Q: The target is 50S ribosomal protein L7ae from a candidate division KSB1 bacterium: MLPENILPLLGLARRAGKIVIGHDAVRRVVREHGREILLIFAEDVAAAARRRVLYGATDVRQLTAATKQEWGNYWGRPEVGVFAVTDKNFAQGIFDKAGTAQDG

The starting design is a 92-residue minibinder: QSEEFREIERLMSKLVEMFQKAGDGDEEGYKQVYQLYKYAKRELKRLAKEMAGDEESREEIREFEEELKALKLFIYYRYYNFIKKKKKKKKQ

Predicted starting complex, target first:
């Protein structure tokens, strides 16, 4: 299920051109800007794929939510297993907002 | 999609562009972003009244309103951090 509390913030990040989608593109930004980004993984991404994206990264903020298909529908692709928010302010704001996620 | 929704899209994109260009410590830039935010909020309220009988249009307006709410929080967060930083400098 898409994390509804952060979707408007993701919309803003997209308008800003600060969304990077897919394993190869995300691996590049992790190596270049690891402390300034937020990674979002689908719940059903393979553990090996997750480890490859995070290789060499120790301080990267990350969330796990929703399925690859749900993120695919959101971003207009068949499936999305991982994407990144590459602006530090949007990344921090989204991460903080997700940390206040409510128990329902 | 109507021309009013295209105008709102341009306004939202302009807001985000201005917010990104207002760097850390740019108090004047943040004031300008906040003024445009207030204008966008008024325009959305007016459009919501005009579309009162059209639920599809009102749903789309709600999505813009949620994005504006989120942007307001980013503006306050960065401005608050700027004020905190300024107070720390004055105490030193």
């Amino acid at each position: 299920m898409l994390p509804e509390n952060i979707l408007p913030l993701l919309g803003l990040a997209r308008r800003a051109g600060k969304i990077v989608i897919g394993h190869d593109a995300v691996r590049r930004v992790v190596r270049e800007h690891g402390r300034e980004i937020l990674l979002i993984f689908a719940e059903d991404v393979a553990a090996a794929a997750r480890r490859r994206v995070l290789y060499g990264a120790t301080d990267v903020r990350q969330l796990t939510a929703a399925t690859k298909q749900e993120w695919g529908n959101y971003w207009g692709r068949p499936e999305v297993g991982v994407f990144a928010v590459t602006d530090k302010n949007f990344a921090q704001g989204i991460f903080d907002k997700a940390g206040t996620a409510q128990d329902g | 999609q109507s021309e009013e929704f295209r105008e709102i899209e341009r306004l939202m994109s302009k807001l985000v562009e201005m917010f990104q260009k207002a760097g850390d410590g740019d108090e004047e830039g943040y004031k300008q972003v906040y003024q445009l935010y207030k204008y966008a909020k008024r325009e959305l309220k007016r459009l919501a009244k005009e579309m009162a009988g059209d639920e599809e249009s009102r749903e789309e307006i709600r999505e813009f309103e949620e994005e504006l709410k989120a942007l307001k929080l980013f503006i306050y967060y960065r401005y608050y951090n700027f004020i905190k930083k300024k107070k720390k400098k004055k105490k030193q």

Where do they meet?

A: The binder's first and third helices cover a mostly helical patch of the target, where Pro8, Leu9, Leu12, Ala16 and Phe90 form a hydrophobic surface beside the positively charged Arg15. All structures and binding effects here are computed, with nothing measured experimentally.

Q: Binder Glu67, in helix 3, rests against target Pro8 and forms a salt bridge with Arg15. Is the E67P mutant going to bind worse?

A: Yes, far worse, by prediction, and no reliable complex emerges. Proline removes the charge and probably distorts the helix.

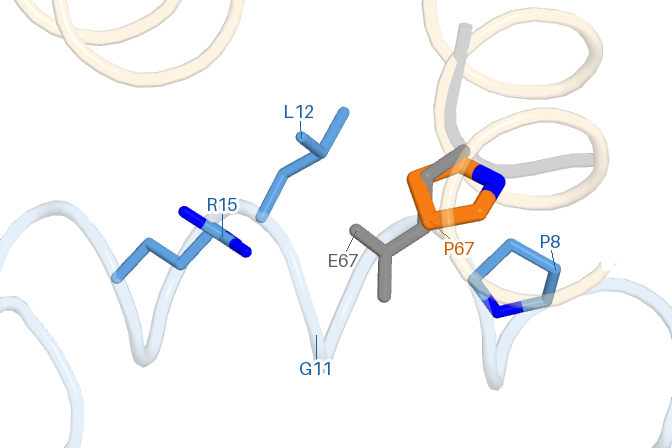
E67P near target Pro8 and Arg15, with the old side chain gray, the new one orange and target residues blue. Dashes in these pictures mark polar contacts in a single prediction; the text counts only contacts that most of the models share.

Q: Binder Glu9, in helix 1, pairs with target Arg15; in helix 3, Phe64 grazes that arginine and Glu66 meets target Pro8. After E9T, F64Y and E66R, does binding go down?

A: Yes, predicted binding drops, and the binder's placement is uncertain. Losing two acids and adding an arginine may suit this site poorly.

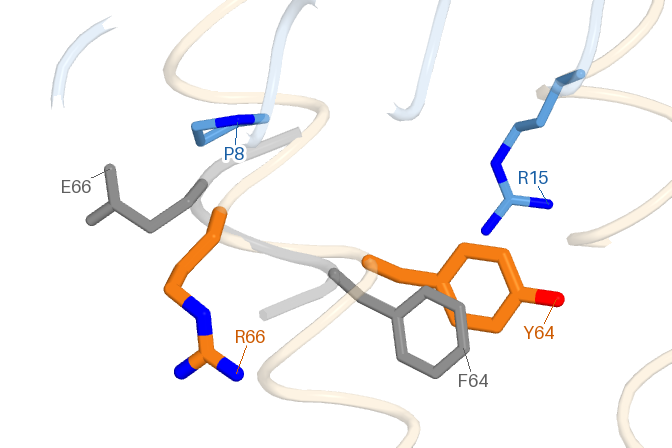
F64Y and E66R beside target Pro8 and Arg15.

Q: Binder Phe74, in helix 3, covers target Leu9, Leu12, Phe90 and Gly93. How does F74W alter the interaction?

A: The modelled interaction is diminished, with no dependable arrangement. The larger ring may not fit.

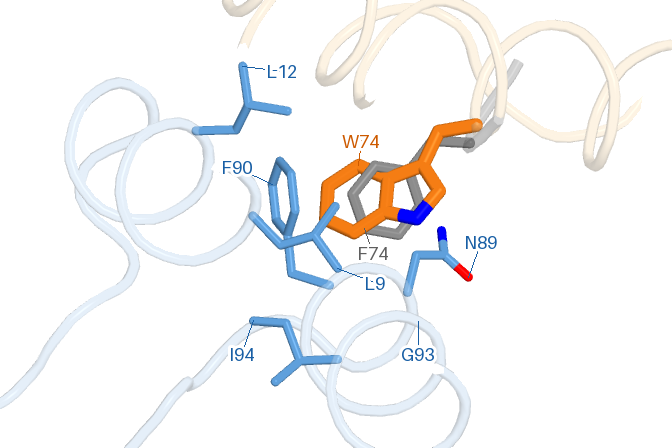
F74W among target Leu9, Leu12, Phe90 and Gly93.

Q: Binder Gln20, in helix 1, touches target Ala16 and Phe90, and Glu66 touches target Pro8. How do Q20M and E66A look for binding?

A: Very promising: predicted binding improves greatly, and this becomes the working design. Both positions keep their partners, and binder Ser13 gains a hydrogen bond to target Arg15. Nonpolar side chains plausibly match these hydrophobic spots better, though neither mutation can be credited alone.

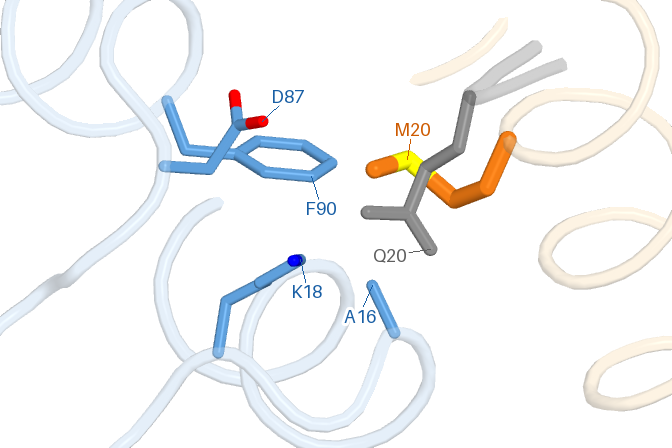
Q20M beside target Ala16 and Phe90.

Q: Binder Glu9 pairs with target Arg15, and Phe74 now lies against target Asn89 and Phe90. Will the mutant with E9R and F74M bind worse?

A: Yes, it is expected to. Met74 keeps those neighbors and reaches target Leu9, but Arg9 finds no stable partner, and binder Ser13 loses its hydrogen bond. Reversing the charge near target Arg15 is a likely contributor.

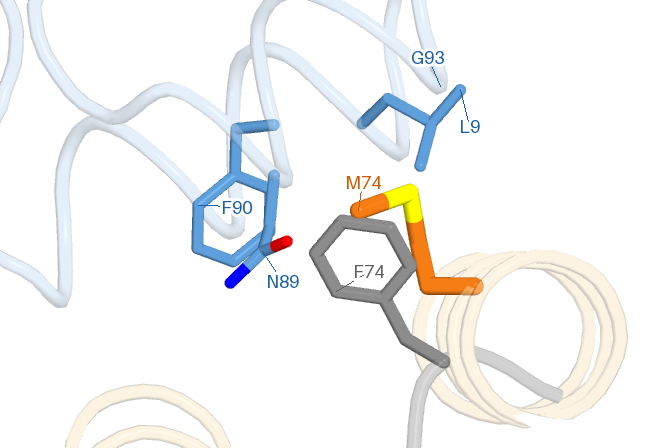
F74M near target Leu9, Asn89 and Phe90.

Q: Binder Glu67 touches target Pro8 and Gly11 while bridging to Arg15. Does binding fall after E67V?

A: Yes, it falls sharply in the model, leaving no trustworthy complex. Valine cannot form the salt bridge and is less suited to helices; both may matter.

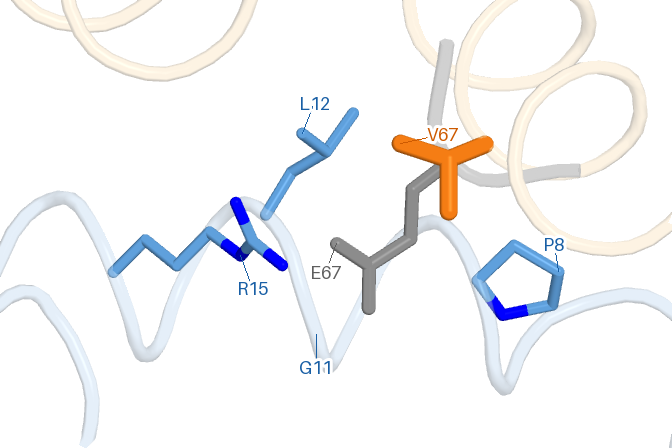
E67V near target Pro8, Gly11 and Arg15.

Q: Binder Ser13, in helix 1, hydrogen-bonds to target Arg15. What does S13D do to the interaction?

A: The predicted interaction is enhanced, and S13D joins the working design. The hydrogen bond becomes a salt bridge, so binder Glu9, Asp13 and Glu67 all engage one arginine. The added attraction probably explains the gain.

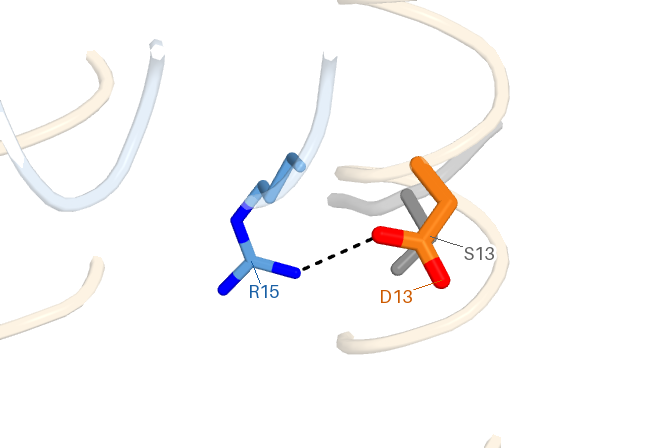
S13D beside target Arg15.

Q: Binder Val16, in helix 1, nestles against target Arg15 and Ala16. How does V16A look?

A: Very poor; computed binding deteriorates greatly. The alanine reaches the same two residues, but with two fewer carbons it presumably fills the space less well.

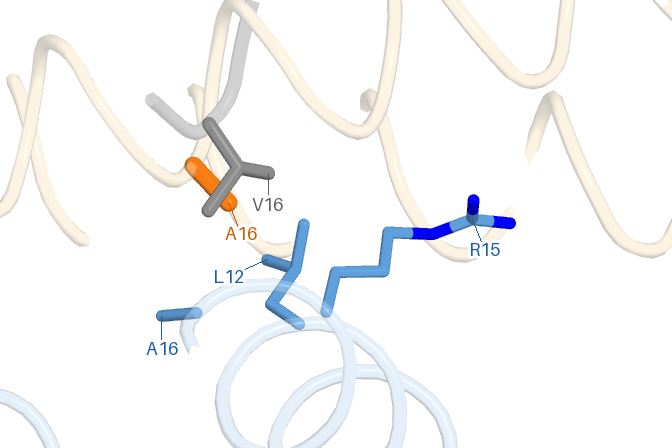
V16A facing target Leu12, Arg15 and Ala16.

Q: In binder helix 3, Ala66 meets target Pro8 and Leu71 meets target Leu12. Is the mutant with A66P and L71N going to bind worse?

A: Yes, far worse by prediction, with no credible placement. Proline may kink the helix, while asparagine puts a polar amide against a hydrophobic partner.

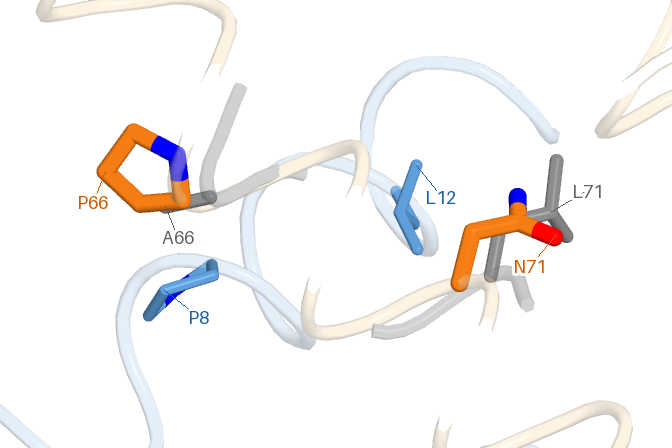
A66P and L71N near target Pro8 and Leu12.

Q: Binder Glu9, Ala70 and Leu71 contact target Arg15, Leu9 and Leu12, respectively. After E9T, A70R and L71F, does binding go down?

A: Yes, modelled binding goes down steeply, and the complex is unresolved. An acid disappears, and two bulkier residues may crowd helix 3 off the surface.

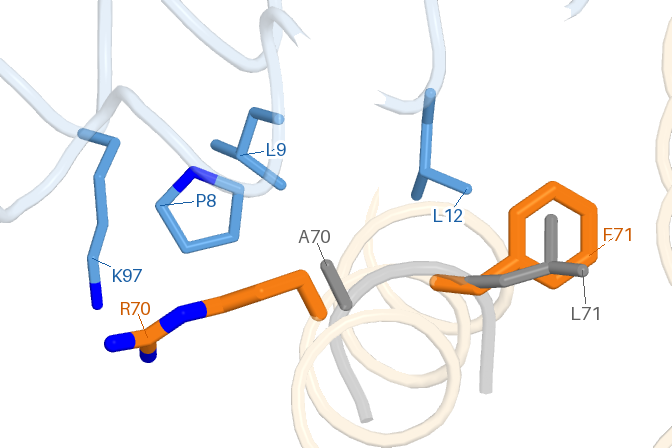
A70R and L71F near target Pro8, Leu9 and Leu12.

Q: Binder Glu9 and Glu67 both form salt bridges with target Arg15. How do E9A and E67Q alter the interaction?

A: It is predicted to weaken. Ala9 only brushes the arginine, while Gln67 hydrogen-bonds to it and touches target Pro8 and Leu12. A neutral hydrogen bond apparently cannot replace two charge pairs.

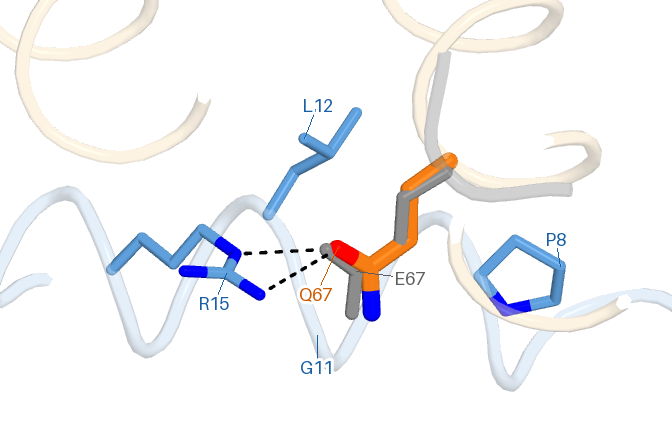
E67Q beside target Pro8, Leu12 and Arg15.

Q: Binder Met12, in helix 1, lies along target Arg15, which Asp13 and Glu67 hold through salt bridges. How do M12W, D13Y and E67W look?

A: Very poor; expected binding is much weaker, with no reliable geometry. Three large aromatics probably crowd the arginine while depriving it of two acids.

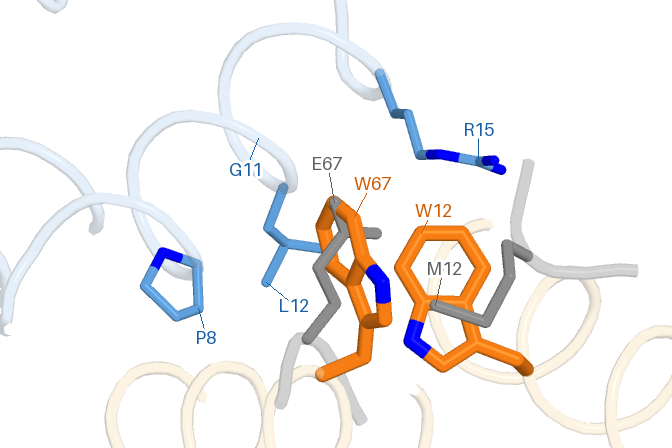
M12W and E67W around target Pro8 and Arg15.

Q: Binder Gly23, in helix 1, has no lasting contact. In helix 3, Phe74 spans target Leu9, Leu12, Asn89, Phe90 and Gly93, and Arg78 grazes target Asn89. Will G23L, F74L and R78K make binding worse?

A: No, better, according to the prediction, and all three enter the working design. Leu23 and Lys78 both press against target Asn89, the lysine adding a hydrogen bond, while Leu74 retains target Leu9 and Phe90. A firmer grip on the asparagine may be responsible, but the contributions cannot be separated.

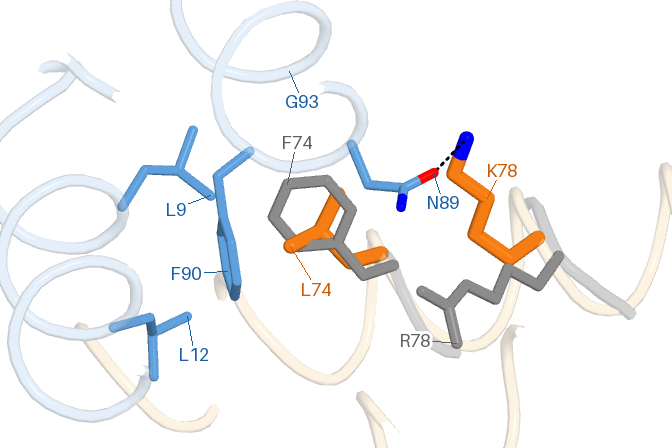
F74L and R78K near target Leu9, Asn89 and Phe90.

Q: Binder Met12 touches target Arg15, Met20 touches target Ala16 and Phe90, and Lys78 bonds to target Asn89. Does binding decline after M12D, M20F and K78Y?

A: Yes, computed binding declines greatly. Asp12 gains a salt bridge to target Arg15 and Tyr78 a hydrogen bond to target Asp87, but binder Glu9 loses its bridge, and positions 19 and 20 both leave target Phe90. The lost packing may outweigh the new polar contacts.

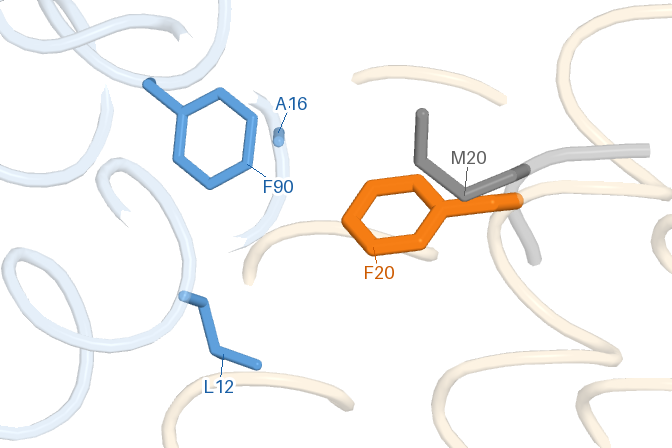
M20F near target Ala16 and Phe90, with the old binder laid onto the new pose.

Q: Binder Phe19, in helix 1, sits against target Phe90, and Leu71 against target Leu12. What do F19Y and L71Y do to the interaction?

A: They diminish it in the model. Tyr19 keeps its partner, but Tyr71 hardly reaches target Leu12, and target Asn89 loses its contact with binder Leu23 and its hydrogen bond to Lys78. The added bulk and hydroxyls may shift the helices.

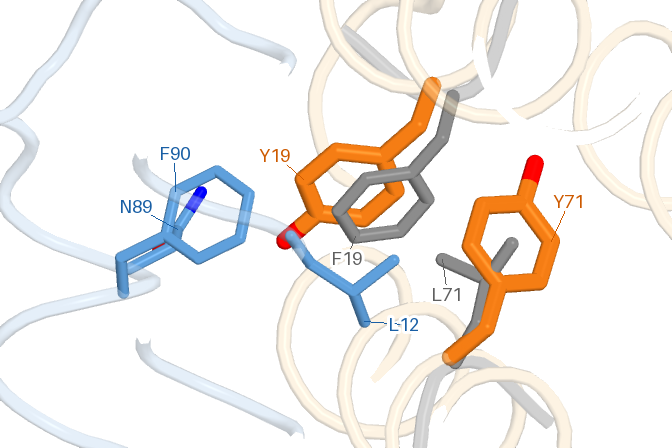
F19Y and L71Y near target Leu12, Asn89 and Phe90.

Q: Binder Val16 and Met20 together cover target Arg15, Ala16 and Phe90, while Glu67 pairs with the arginine and touches target Pro8, Gly11 and Leu12. How do V16W, M20Q and E67D look?

A: Very poor; predicted binding deteriorates sharply, without a convincing complex. Tryptophan may be too large, glutamine too polar, or aspartate too short despite keeping the charge.

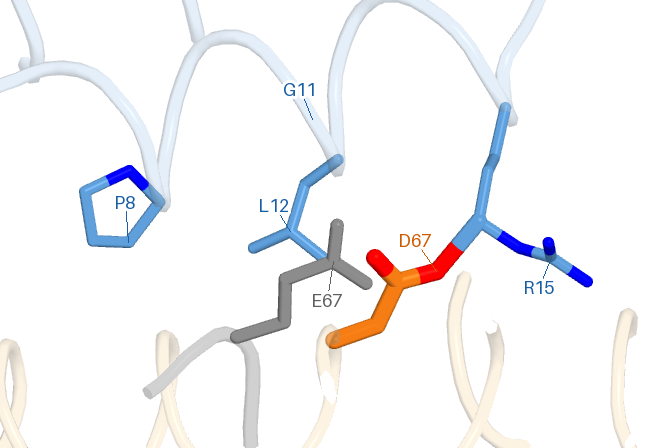
E67D near target Pro8, Gly11, Leu12 and Arg15.

Q: Binder Glu63, in helix 3, makes no consistent target contact. Is the E63R mutant going to bind worse?

A: No, about equally by prediction, so the working design stays. Arg63 brings a like charge near target Arg15, while binder Glu9 gains a backbone hydrogen bond with that residue. This peripheral position seems to tolerate the reversal.

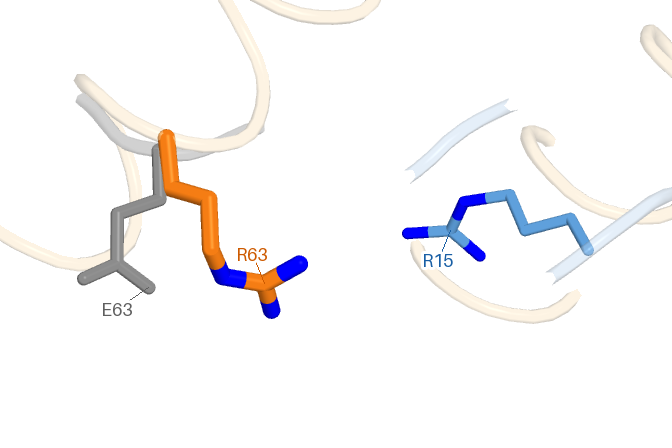
E63R near target Arg15.

Q: Binder Tyr34, in helix 2, lies away from the target. After Y34F, does binding go down?

A: No, modelled binding stays about level, and the mutation is not kept. Phe34 likewise has no target partner. Binder Leu74 loses touch with target Leu9, for no evident reason.

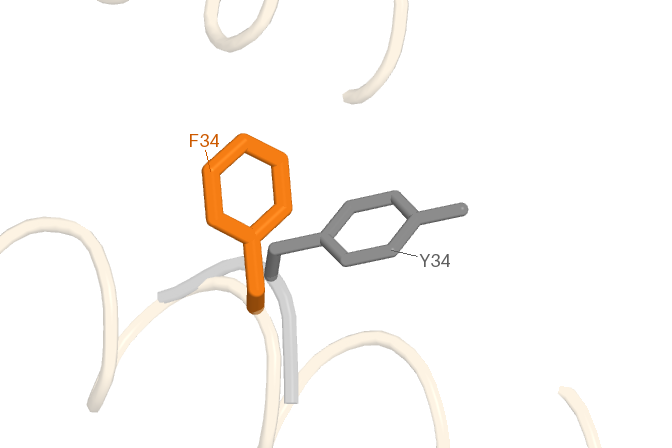
Y34F, with no target residue close enough to draw.

Q: Binder Ala70 touches target Pro8 and Leu9, Leu71 meets target Leu12, and Lys78 bonds to target Asn89. How do A70Y, L71V and K78Q alter the interaction?

A: The predicted interaction is greatly diminished. Tyr70 adds hydrogen bonds to target Lys97 and the Asn5 backbone, and Val71 keeps its partner. However, Gln78 only skims target Asn89, and binder Phe19 and Leu23 lose their contacts. The tyrosine may wedge the surfaces apart.

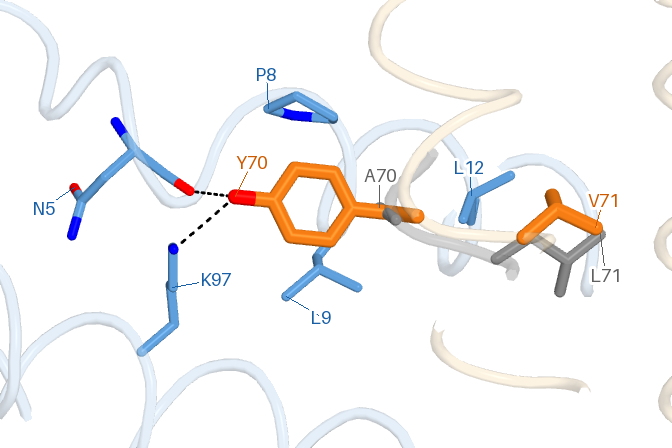
A70Y and L71V among target Asn5, Pro8, Leu9, Leu12 and Lys97.

Q: Which design comes out best overall?

A: The one carrying S13D, Q20M, G23L, E66A, F74L and R78K: QSEEFREIERLMDKLVEMFMKALDGDEEGYKQVYQLYKYAKRELKRLAKEMAGDEESREEIREFEAELKALKLLIYYKYYNFIKKKKKKKKQ

It is predicted to bind far better than the starting design, with a confidently modelled interface.

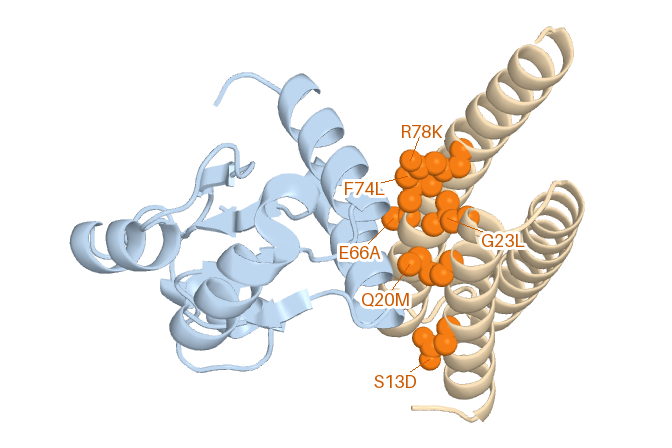
The final complex, with the target pale blue, the binder pale orange and side chains that differ from the start as orange spheres.

Q: What does this target want from a binder?

A: The predictions favor acids around target Arg15, supplied by binder Glu9, Asp13 and Glu67, with Met12 alongside. They also favor well-fitted nonpolar side chains: Val16, Phe19 and Met20 over target Ala16 and Phe90, alanines at 66 and 70 against target Pro8, and leucines at 71 and 74 over target Leu12 and Leu9. Binder Leu23 and Lys78 extend the interface to target Asn89. Several of these preferences rest only on combined mutations.

The predictions disfavor replacing binder Glu67, shrinking Val16, placing tryptophan at 74 or putting proline in the contacting stretch of helix 3. Mutants with bulky residues at 70 or 71 also fare poorly, and new hydrogen bonds do not appear to repay lost packing on target Phe90.